Tuning a minibinder against PhoB

The target is the phosphate regulon transcriptional regulatory protein PhoB, from a bacterium of the PVC group. The site is an arginine-rich helix in its C-terminal portion, together with the loops and strand that follow.

Target sequence: MTQTLRILIVEDDPALIRGLSDNFRAAGFDVTTATDGQLGLTHALTQPPDLMLLDIMLPKINGYDLCRRVRHAKHDFPIVMLTAKGQEEEIVRGLELGADDYVTKPFGIRELLARVKRLLRREMSDSKELVVLGEMVLDRDARKLTHDGEEIPLTQKEYRLLDYFVTNPHRALTRSSILDAVWGRSIIVSHRSVDRCITTLRSKLEAQPSQPKFIHTIRDIGYRFELPAG

Starting binder, a helical miniprotein of 85 residues: MTVEEEHALIIREFRRRLELVKDDDELVALVIEQTFDALMDMFDREAERIKGAGREADDRLWDAKERLMALFYEEIKAFRKRKRQ

The two are predicted to dock like this:
């Protein structure tokens, strides 16, 4: 049994707050709003939402500080940043401070709603041993990927990358977060190593590499792993 | 030489090298990695050449990079399919 999911919107533009609030309430969410970063932080810490929409450019406490403080307080609800066009370095910074995804202004409400719903839906419990990937199956105990019972060989890095993806679906993952998760924080390796591993893993997972189903490139940011519904 | 023309040369050499090493999985992986690096070096040179030419030029290079890398992925997949038959 599930309760009504709560969205916290932290945004100082009154028209945007009204538009977001109206649409999310119409979609069945309970909405709380904050017009500055201090109020947003207070709401996030005292009444944690199921997801937070966060404008990076806030008065008082900026969105990066808010995101960092929420994560420092051990809250892990999804955070989606609302950003301006052309701010890829700022987006990467927010994702590395703990945000889960982003949308750029101006954005379509329907697209934002779809992204929020995917982040709120868990595709995999942390105890699952077998993950279905279309016609393939990843066995996380055996560290093996199979297609119709036949093994598709994975290197150690390819397996770890795929495992990281299946445990973090529908999120914008930066190259640095992938490096840390797959190569470890103590290893100094370039972002090109991530891109290279993505290339070889894609060649094993995607039936049509020109139309990928699973691993999507996010220009100047990193990658997103998508699991099909069902 | 355009990125499309240079890509074609890099892919032609990729196919040739793959045929030479097709029975050695470690050498196949190395040829794939070296071809990937050559393509990235090509795109990095083009990005530097058009630096400061505006967003439209950057977008055109991005689109070309996405398309040309998809062709490289298809070459890898076609090679692996032939090896299994």
């Amino acid at each position: 049994m599930t309760q009504t999911l709560r969205i916290l919107i932290v945004e100082d533009d009154p028209a945007l707050i009204r538009g977001l609030s109206d649409n999310f309430r119409a979609a069945g969410f309970d909405v709380t709003t904050a017009t500055d970063g201090q109020l947003g932080l207070t709401h996030a810490l005292t009444q944690p939402p199921d997801l937070m929409l966060l404008d990076i450019m806030l008065p008082k406490i900026n969105g990066y500080d808010l995101c960092r403080r929420v994560r420092h307080a051990k809250h892990d609800f999804p955070i989606v940043m609302l950003t301006a066009k052309g701010q890829e370095e700022e987006i990467v910074r927010g994702l590395e401070l703990g945000a889960d995804d982003y949308v750029t202004k101006p954005f379509g409400i329907r697209e934002l709603l779809a992204r929020v719903k995917r982040l709120l839906r868990r595709e995999m419990s942390d105890s699952k041993e077998l993950v279905v990937l279309g016609e393939m199956v990843l066995d996380r105990d055996a560290r093996k990927l199979t297609h119709d019972g036949e093994e598709i060989p994975l290197t150690q890095k390819e397996y770890r990358l795929l495992d990281y993806f299946v445990t973090n679906p529908h999120r914008a993952l930066t190259r640095s977060s992938i490096l840390d998760a797959v190569w470890g924080r103590s290893i100094i390796v370039s972002h090109r190593s991530v891109d290279r591993c993505i290339t070889t893993l894609r060649s094993k997972l995607e039936a049509q590499p020109s139309q990928p189903k699973f691993i999507h490139t996010i220009r100047d940011i990193g990658y997103r792993f998508e699991l099909p519904a069902g | 030489m355009t990125v499309e023309e240079e890509h074609a040369l890099i892919i032609r050499e990729f196919r040739r090298r793959l045929e030479l090493v097709k029975d050695d999985d470690e050498l196949v992986a190395l040829v794939i990695e070296q071809t990937f690096d050559a393509l990235m070096d090509m795109f990095d040179r083009e990005a530097e050449r058009i630096k400061g030419a505006g967003r439209e030029a950057d977008d055109r290079l991005w689109d070309a990079k996405e398309r040309l890398m998809a062709l490289f992925y298809e070459e890898i997949k076609a090679f692996r399919k032939r090896k299994r038959q």

All structures and binding effects described here are computed predictions, not measurements.

In the starting model, the binder's second helix lies against the target helix. Binder Asp37, Asp41 and Asp44 form salt bridges with target Arg192, and Asp37 also pairs with target Arg196. Binder Phe36 rests among target Arg192, Asp195, Arg196 and Thr199. The binder's third helix covers the target from Thr199 to Lys204, along with the loop around Pro209 and the region of Thr217 and Arg219.

Each variant makes one or more swaps in the binder and is compared with the baseline, meaning the best design so far.

Variant 1. The pair p.Asp44Ser + p.Arg80Met leaves the design a much weaker predicted binder. In the baseline, Asp44 on the second helix pairs with target Arg192, while Arg80 on the third hydrogen-bonds to target Ser203 and lies against Lys204. Serine cannot form that salt bridge, and methionine is a poor hydrogen-bond partner. The variant cannot be placed reliably on the target, so there are no new contacts to inspect, and neither swap can be singled out. The starting design remains the baseline.

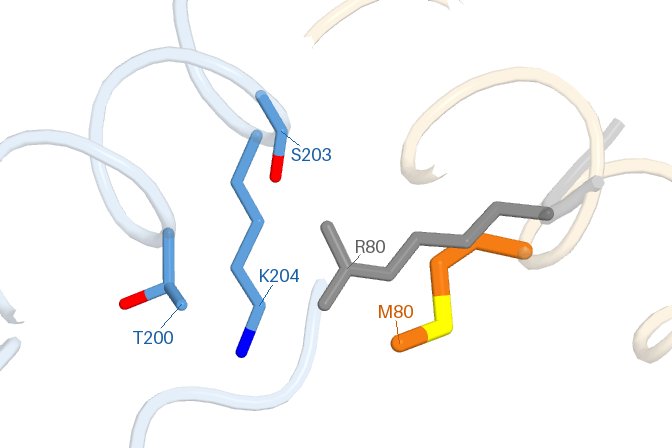
The p.Arg80Met swap beside target Thr200, Ser203 and Lys204, with the old side chain in gray, the new one in orange and target residues in blue. In every panel, a dashed line is a polar contact in that particular model; the text follows the consensus of the predictions, so the two can differ.

Variant 2. The prediction for p.His7Phe + p.Ala70Pro is affinity-enhancing. Binder position 7, on the first helix, has no consistent contact with the target before or after. On the third helix, Ala70 touches target Ser210, and proline extends that contact to Pro209. Its compact ring may fit the loop more snugly, although Phe7 could also contribute through the binder's own fold. The gain comes even as binder Tyr73 loses a hydrogen bond to target Thr199. Both swaps carry forward.

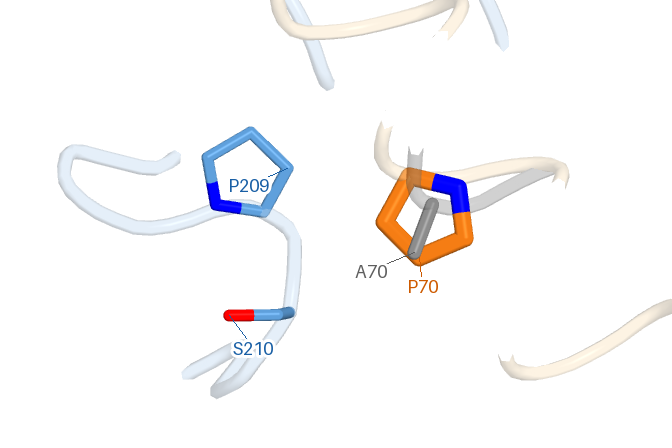
The p.Ala70Pro swap next to target Pro209 and Ser210.

Variant 3. The sequence containing p.Phe36His + p.Pro70Tyr is predicted to bind the target more loosely. Histidine at binder position 36 gains a hydrogen bond to target Thr199 but gives up phenylalanine's contact with Arg192. Tyrosine at 70 keeps target Pro209 and Ser210 and also reaches Pro212. The smaller, more polar ring at 36 may cover the helix less well, or tyrosine may suit the loop less than proline does. Neither swap is kept.

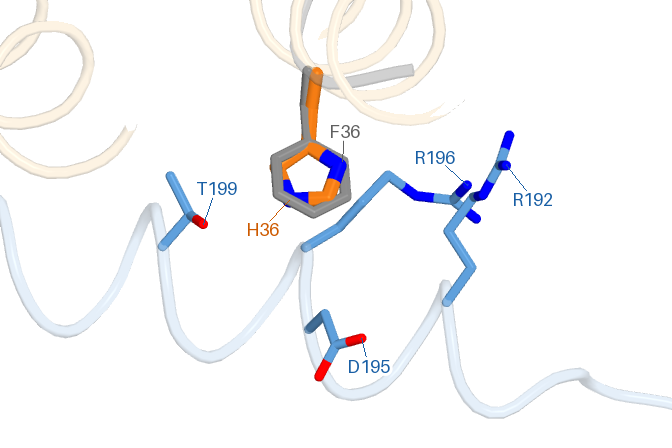
The p.Phe36His swap among target Arg192, Asp195, Arg196 and Thr199.

Variant 4. Against the target, p.Tyr73Pro is predicted to perform far worse than the baseline. Binder Tyr73, on the third helix, nestles against target Thr199, Arg202 and Pro209 and hydrogen-bonds to Arg202. With proline there, no dependable bound arrangement emerges. Proline lacks both the reach and the polar tip, and it may distort a helix that already has a proline one turn earlier. Tyr73 stays.

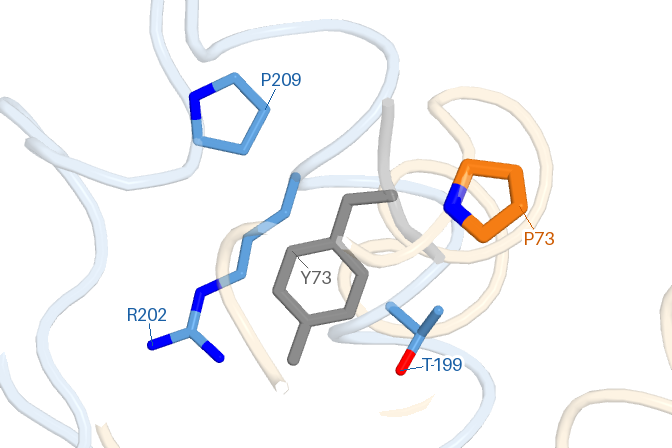
The p.Tyr73Pro variant laid onto the earlier design's pose, with target Thr199, Arg202 and Pro209.

Variant 5. With p.Arg80Trp applied, binding is expected to be enhanced. Binder Arg80 hydrogen-bonds to target Ser203, but it also holds a positive charge close to target Lys204. Tryptophan gives up that bond and lays its broad ring against target Thr200, Ser203 and Lys204. Relief of the repulsion and wider packing plausibly outweigh the lost bond. Trp80 joins the baseline.

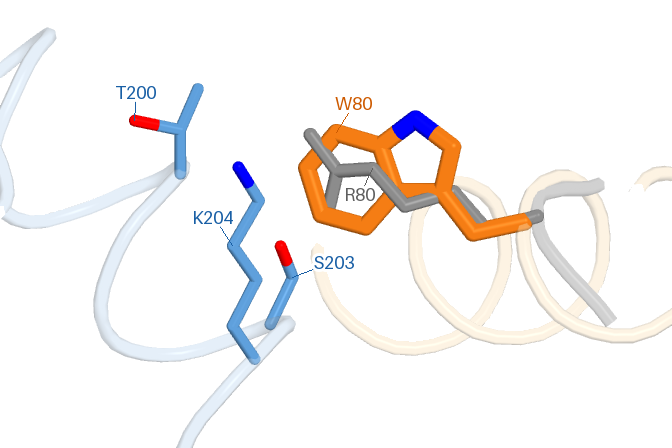
The p.Arg80Trp swap alongside target Thr200, Ser203 and Lys204.

Variant 6. In the p.Tyr73Phe variant, the modelled interaction with the target is weakened. This is a clean comparison, because only a hydroxyl group is removed. The ring still meets target Thr199, Arg202 and Pro209, but the hydrogen bond to Arg202 disappears. That suggests the arginine benefits from a polar partner, beyond what packing provides. The swap is dropped.

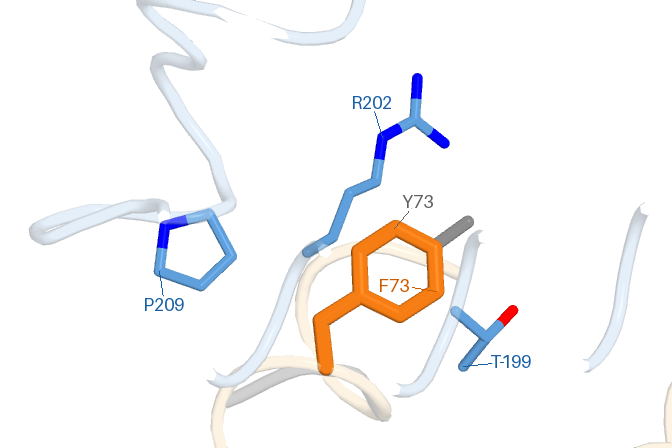
The p.Tyr73Phe swap with target Thr199, Arg202 and Pro209.

Variant 7. Combining p.Trp62Phe + p.Pro70Tyr leaves a much weaker binder in the prediction. Binder Trp62, on the third helix, spans target Thr217 and Arg219, whereas the smaller phenylalanine reaches only Arg219. Tyr70 again adds contact with target Pro212. Reduced coverage at 62 is a plausible cost, but Tyr70 has now appeared in two losing pairs and may share the blame. The baseline is unchanged.

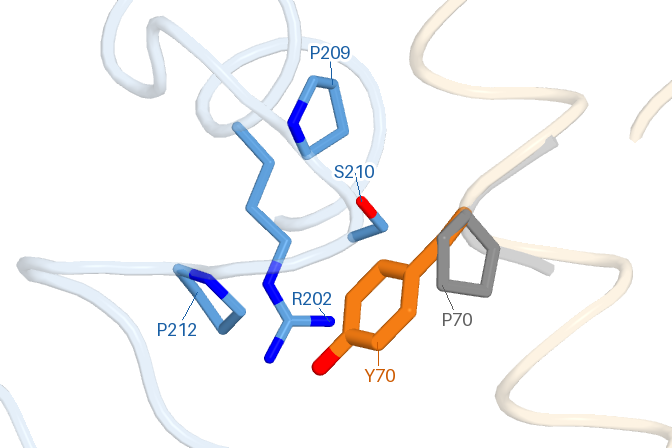
The p.Pro70Tyr swap near target Arg202, Pro209, Ser210 and Pro212.

Variant 8. The computed effect of p.Tyr73Glu is strongly affinity-enhancing. Glutamate preserves the packing against target Thr199, Arg202 and Pro209, and it replaces tyrosine's hydrogen bond to Arg202 with a salt bridge. Read alongside the phenylalanine result, this suggests that the aromatic ring is dispensable and that what counts is the group offered to the arginine. A hydroxyl appears to help, and a negative charge to help much more. Glu73 carries forward.

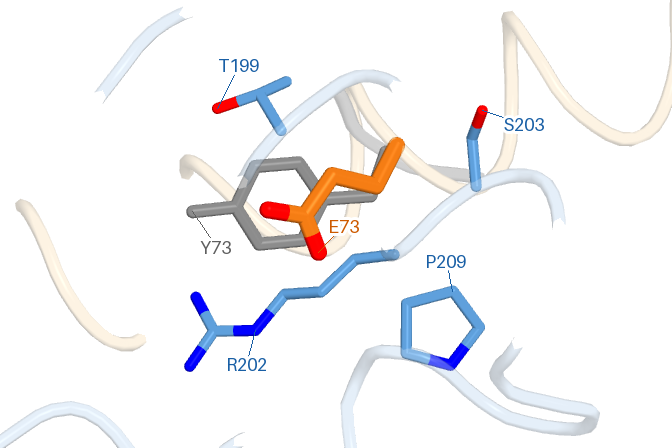
The p.Tyr73Glu swap among target Thr199, Arg202, Ser203 and Pro209.

Variant 9. The sequence containing p.Phe36Val is predicted to bind far more loosely. Valine still touches target Arg196 and Thr199 but falls short of Arg192 and Asp195. Even a charged helix offers packing surface along the carbon stems of its side chains, and a flat phenyl ring probably covers that surface better than a short, branched group. Phe36 is retained.

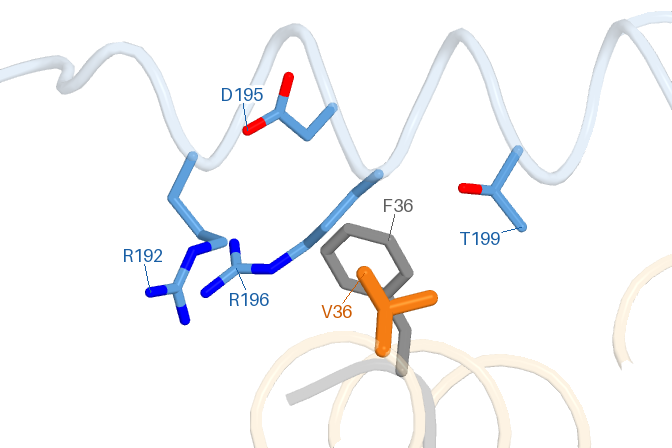
The p.Phe36Val swap facing target Arg192, Asp195, Arg196 and Thr199.

Variant 10. The p.Asp44Glu variant is predicted to perform on par with the baseline. Either acid forms a salt bridge with target Arg192. Glutamate is one methylene longer, a difference that these flexible side chains can presumably absorb. With no clear gain, the baseline keeps Asp44.

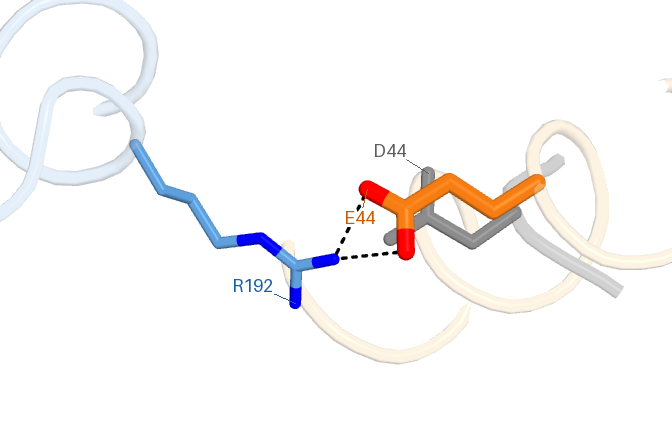
The p.Asp44Glu swap beside target Arg192.

Variant 11. With p.Glu33Lys + p.Glu73Leu applied, binding is expected to be sharply reduced. Binder position 33, on the second helix, still lies against target Arg196 but now brings a positive charge to it. Leucine at 73 keeps the packing and loses the salt bridge to target Arg202. Both changes look electrostatically unfavorable, though their shares cannot be separated. Elsewhere, binder Lys77 gains contact with target Pro209 and binder Arg84 pairs with target Glu150, evidently without making up the loss. Both swaps are discarded.

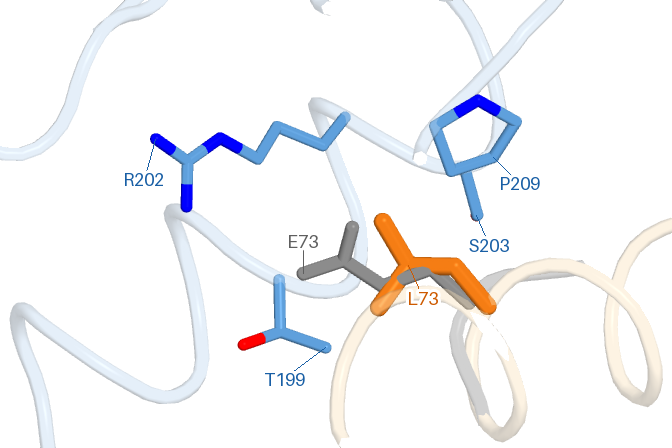
The p.Glu73Leu swap with target Thr199, Arg202, Ser203 and Pro209.

Variant 12. In the p.Trp62Asp variant, the modelled interaction is greatly weakened. In the current baseline, binder Trp62 leans on target Arg219. Aspartate still touches that arginine, but it forms no salt bridge and sits near the negative charge of target Asp220. Binder Asp63 and Glu66 do gain salt bridges to Arg219, and binder Arg55 no longer crowds it with like charge. Losing the large ring and adding repulsion from Asp220 probably outweigh those benefits. Trp62 stays.

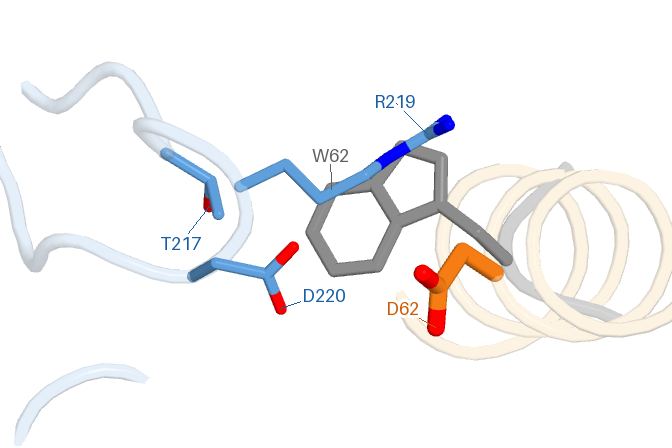
The p.Trp62Asp swap near target Thr217, Arg219 and Asp220.

Variant 13. Together, p.Asp37Glu + p.Trp62Asp leave the design a far weaker predicted binder. Glutamate at 37, on the second helix, keeps the salt bridges to target Arg192 and Arg196. Asp62 again sits near target Asp220, with the same shifts around Arg219 as before. In addition, binder Asp59 loses its salt bridge to target Arg219, and binder Glu74 gains a hydrogen bond to target Ser210. Since p.Trp62Asp is very costly alone, it is the likely cause, and the longer acid at 37 does not rescue it. Neither swap is adopted.

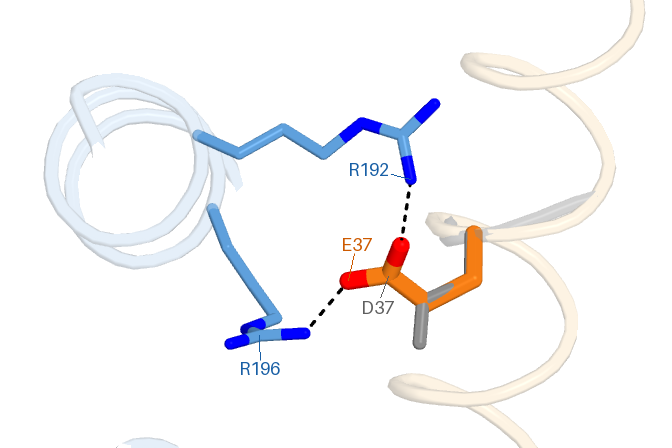
The p.Asp37Glu swap with target Arg192 and Arg196, with the old binder laid onto the new pose.

Variant 14. The prediction for p.Phe36Leu is strongly affinity-reducing. Like valine, leucine retains target Arg196 and Thr199 while losing Arg192 and Asp195. Binder Met40 picks up contact with Asp195, and binder Arg55 is no longer close to target Arg219, but these shifts do not compensate. Hydrophobicity alone seems insufficient at 36, where the breadth of the phenyl ring probably matters. The baseline stands.

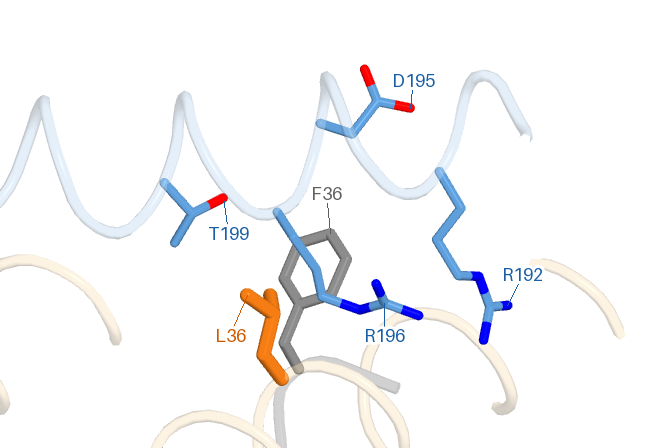
The p.Phe36Leu swap among target Arg192, Asp195, Arg196 and Thr199.

Variant 15. The sequence containing p.Glu66Tyr is predicted to bind about as tightly as the baseline. Binder Glu66, on the third helix, rests against target Thr217, which tyrosine only grazes. Farther away, binder Arg84 gains a hydrogen bond to the backbone of target Glu151. The contacts do not reveal whether these changes cancel or simply matter little. Glu66 is kept.

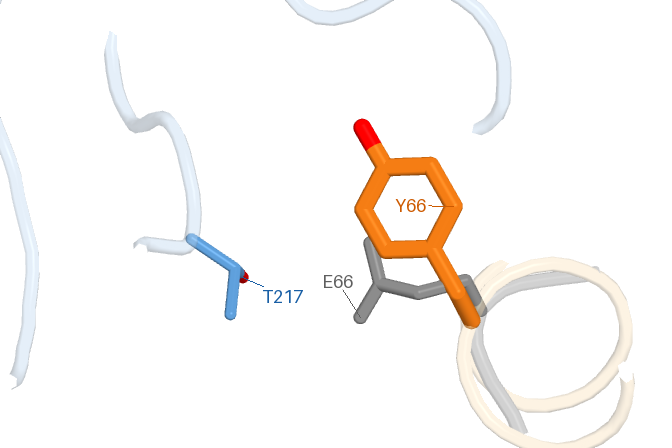
The p.Glu66Tyr swap beside target Thr217.

The best design overall is variant 8, which carries p.His7Phe + p.Ala70Pro + p.Tyr73Glu + p.Arg80Trp. It is predicted to bind far better than the starting design, and its interface is modelled with confidence.

Final sequence: MTVEEEFALIIREFRRRLELVKDDDELVALVIEQTFDALMDMFDREAERIKGAGREADDRLWDAKERLMPLFEEEIKAFWKRKRQ

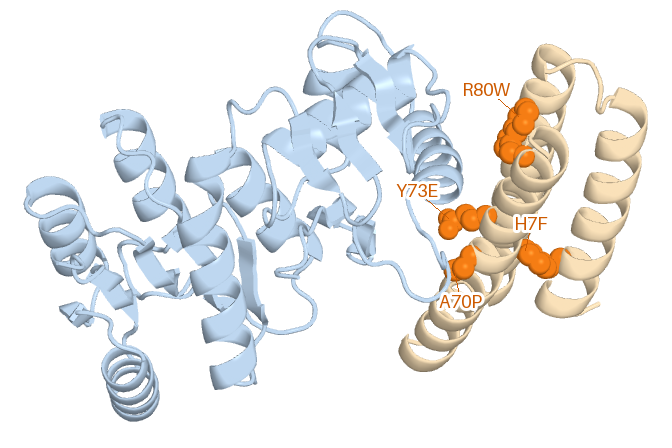
The whole final complex, with the target in pale blue, the binder in pale orange and the side chains that differ from the start as orange spheres.

So what does PhoB want from a binder? The predictions favor acids facing the arginines of its helix. The clearest case is binder Glu73 against target Arg202, where glutamate beats tyrosine and tyrosine beats phenylalanine. Binder Asp37, Asp41 and Asp44 gather around target Arg192, with Asp37 also reaching Arg196, and either acid serves at 44.

They also favor broad rings at particular spots: binder Phe36 across the target helix and Trp62 against target Arg219. Tryptophan is preferred to arginine at binder position 80, although it is not among the final model's steady contacts, so removing the charge near target Lys204 may be part of its value. Binder Pro70 fits the target's Pro209 loop, but its benefit is never separated from that of Phe7.

The predictions argue against aliphatic side chains at binder position 36, aspartate at 62 near target Asp220, and proline or any other loss of the polar partner at 73. Lysine at 33 and tyrosine at 70 are also suspect, though they appear only in paired swaps. On this surface, the favored designs place each charge opposite a suitable partner while keeping the large packing residues in place.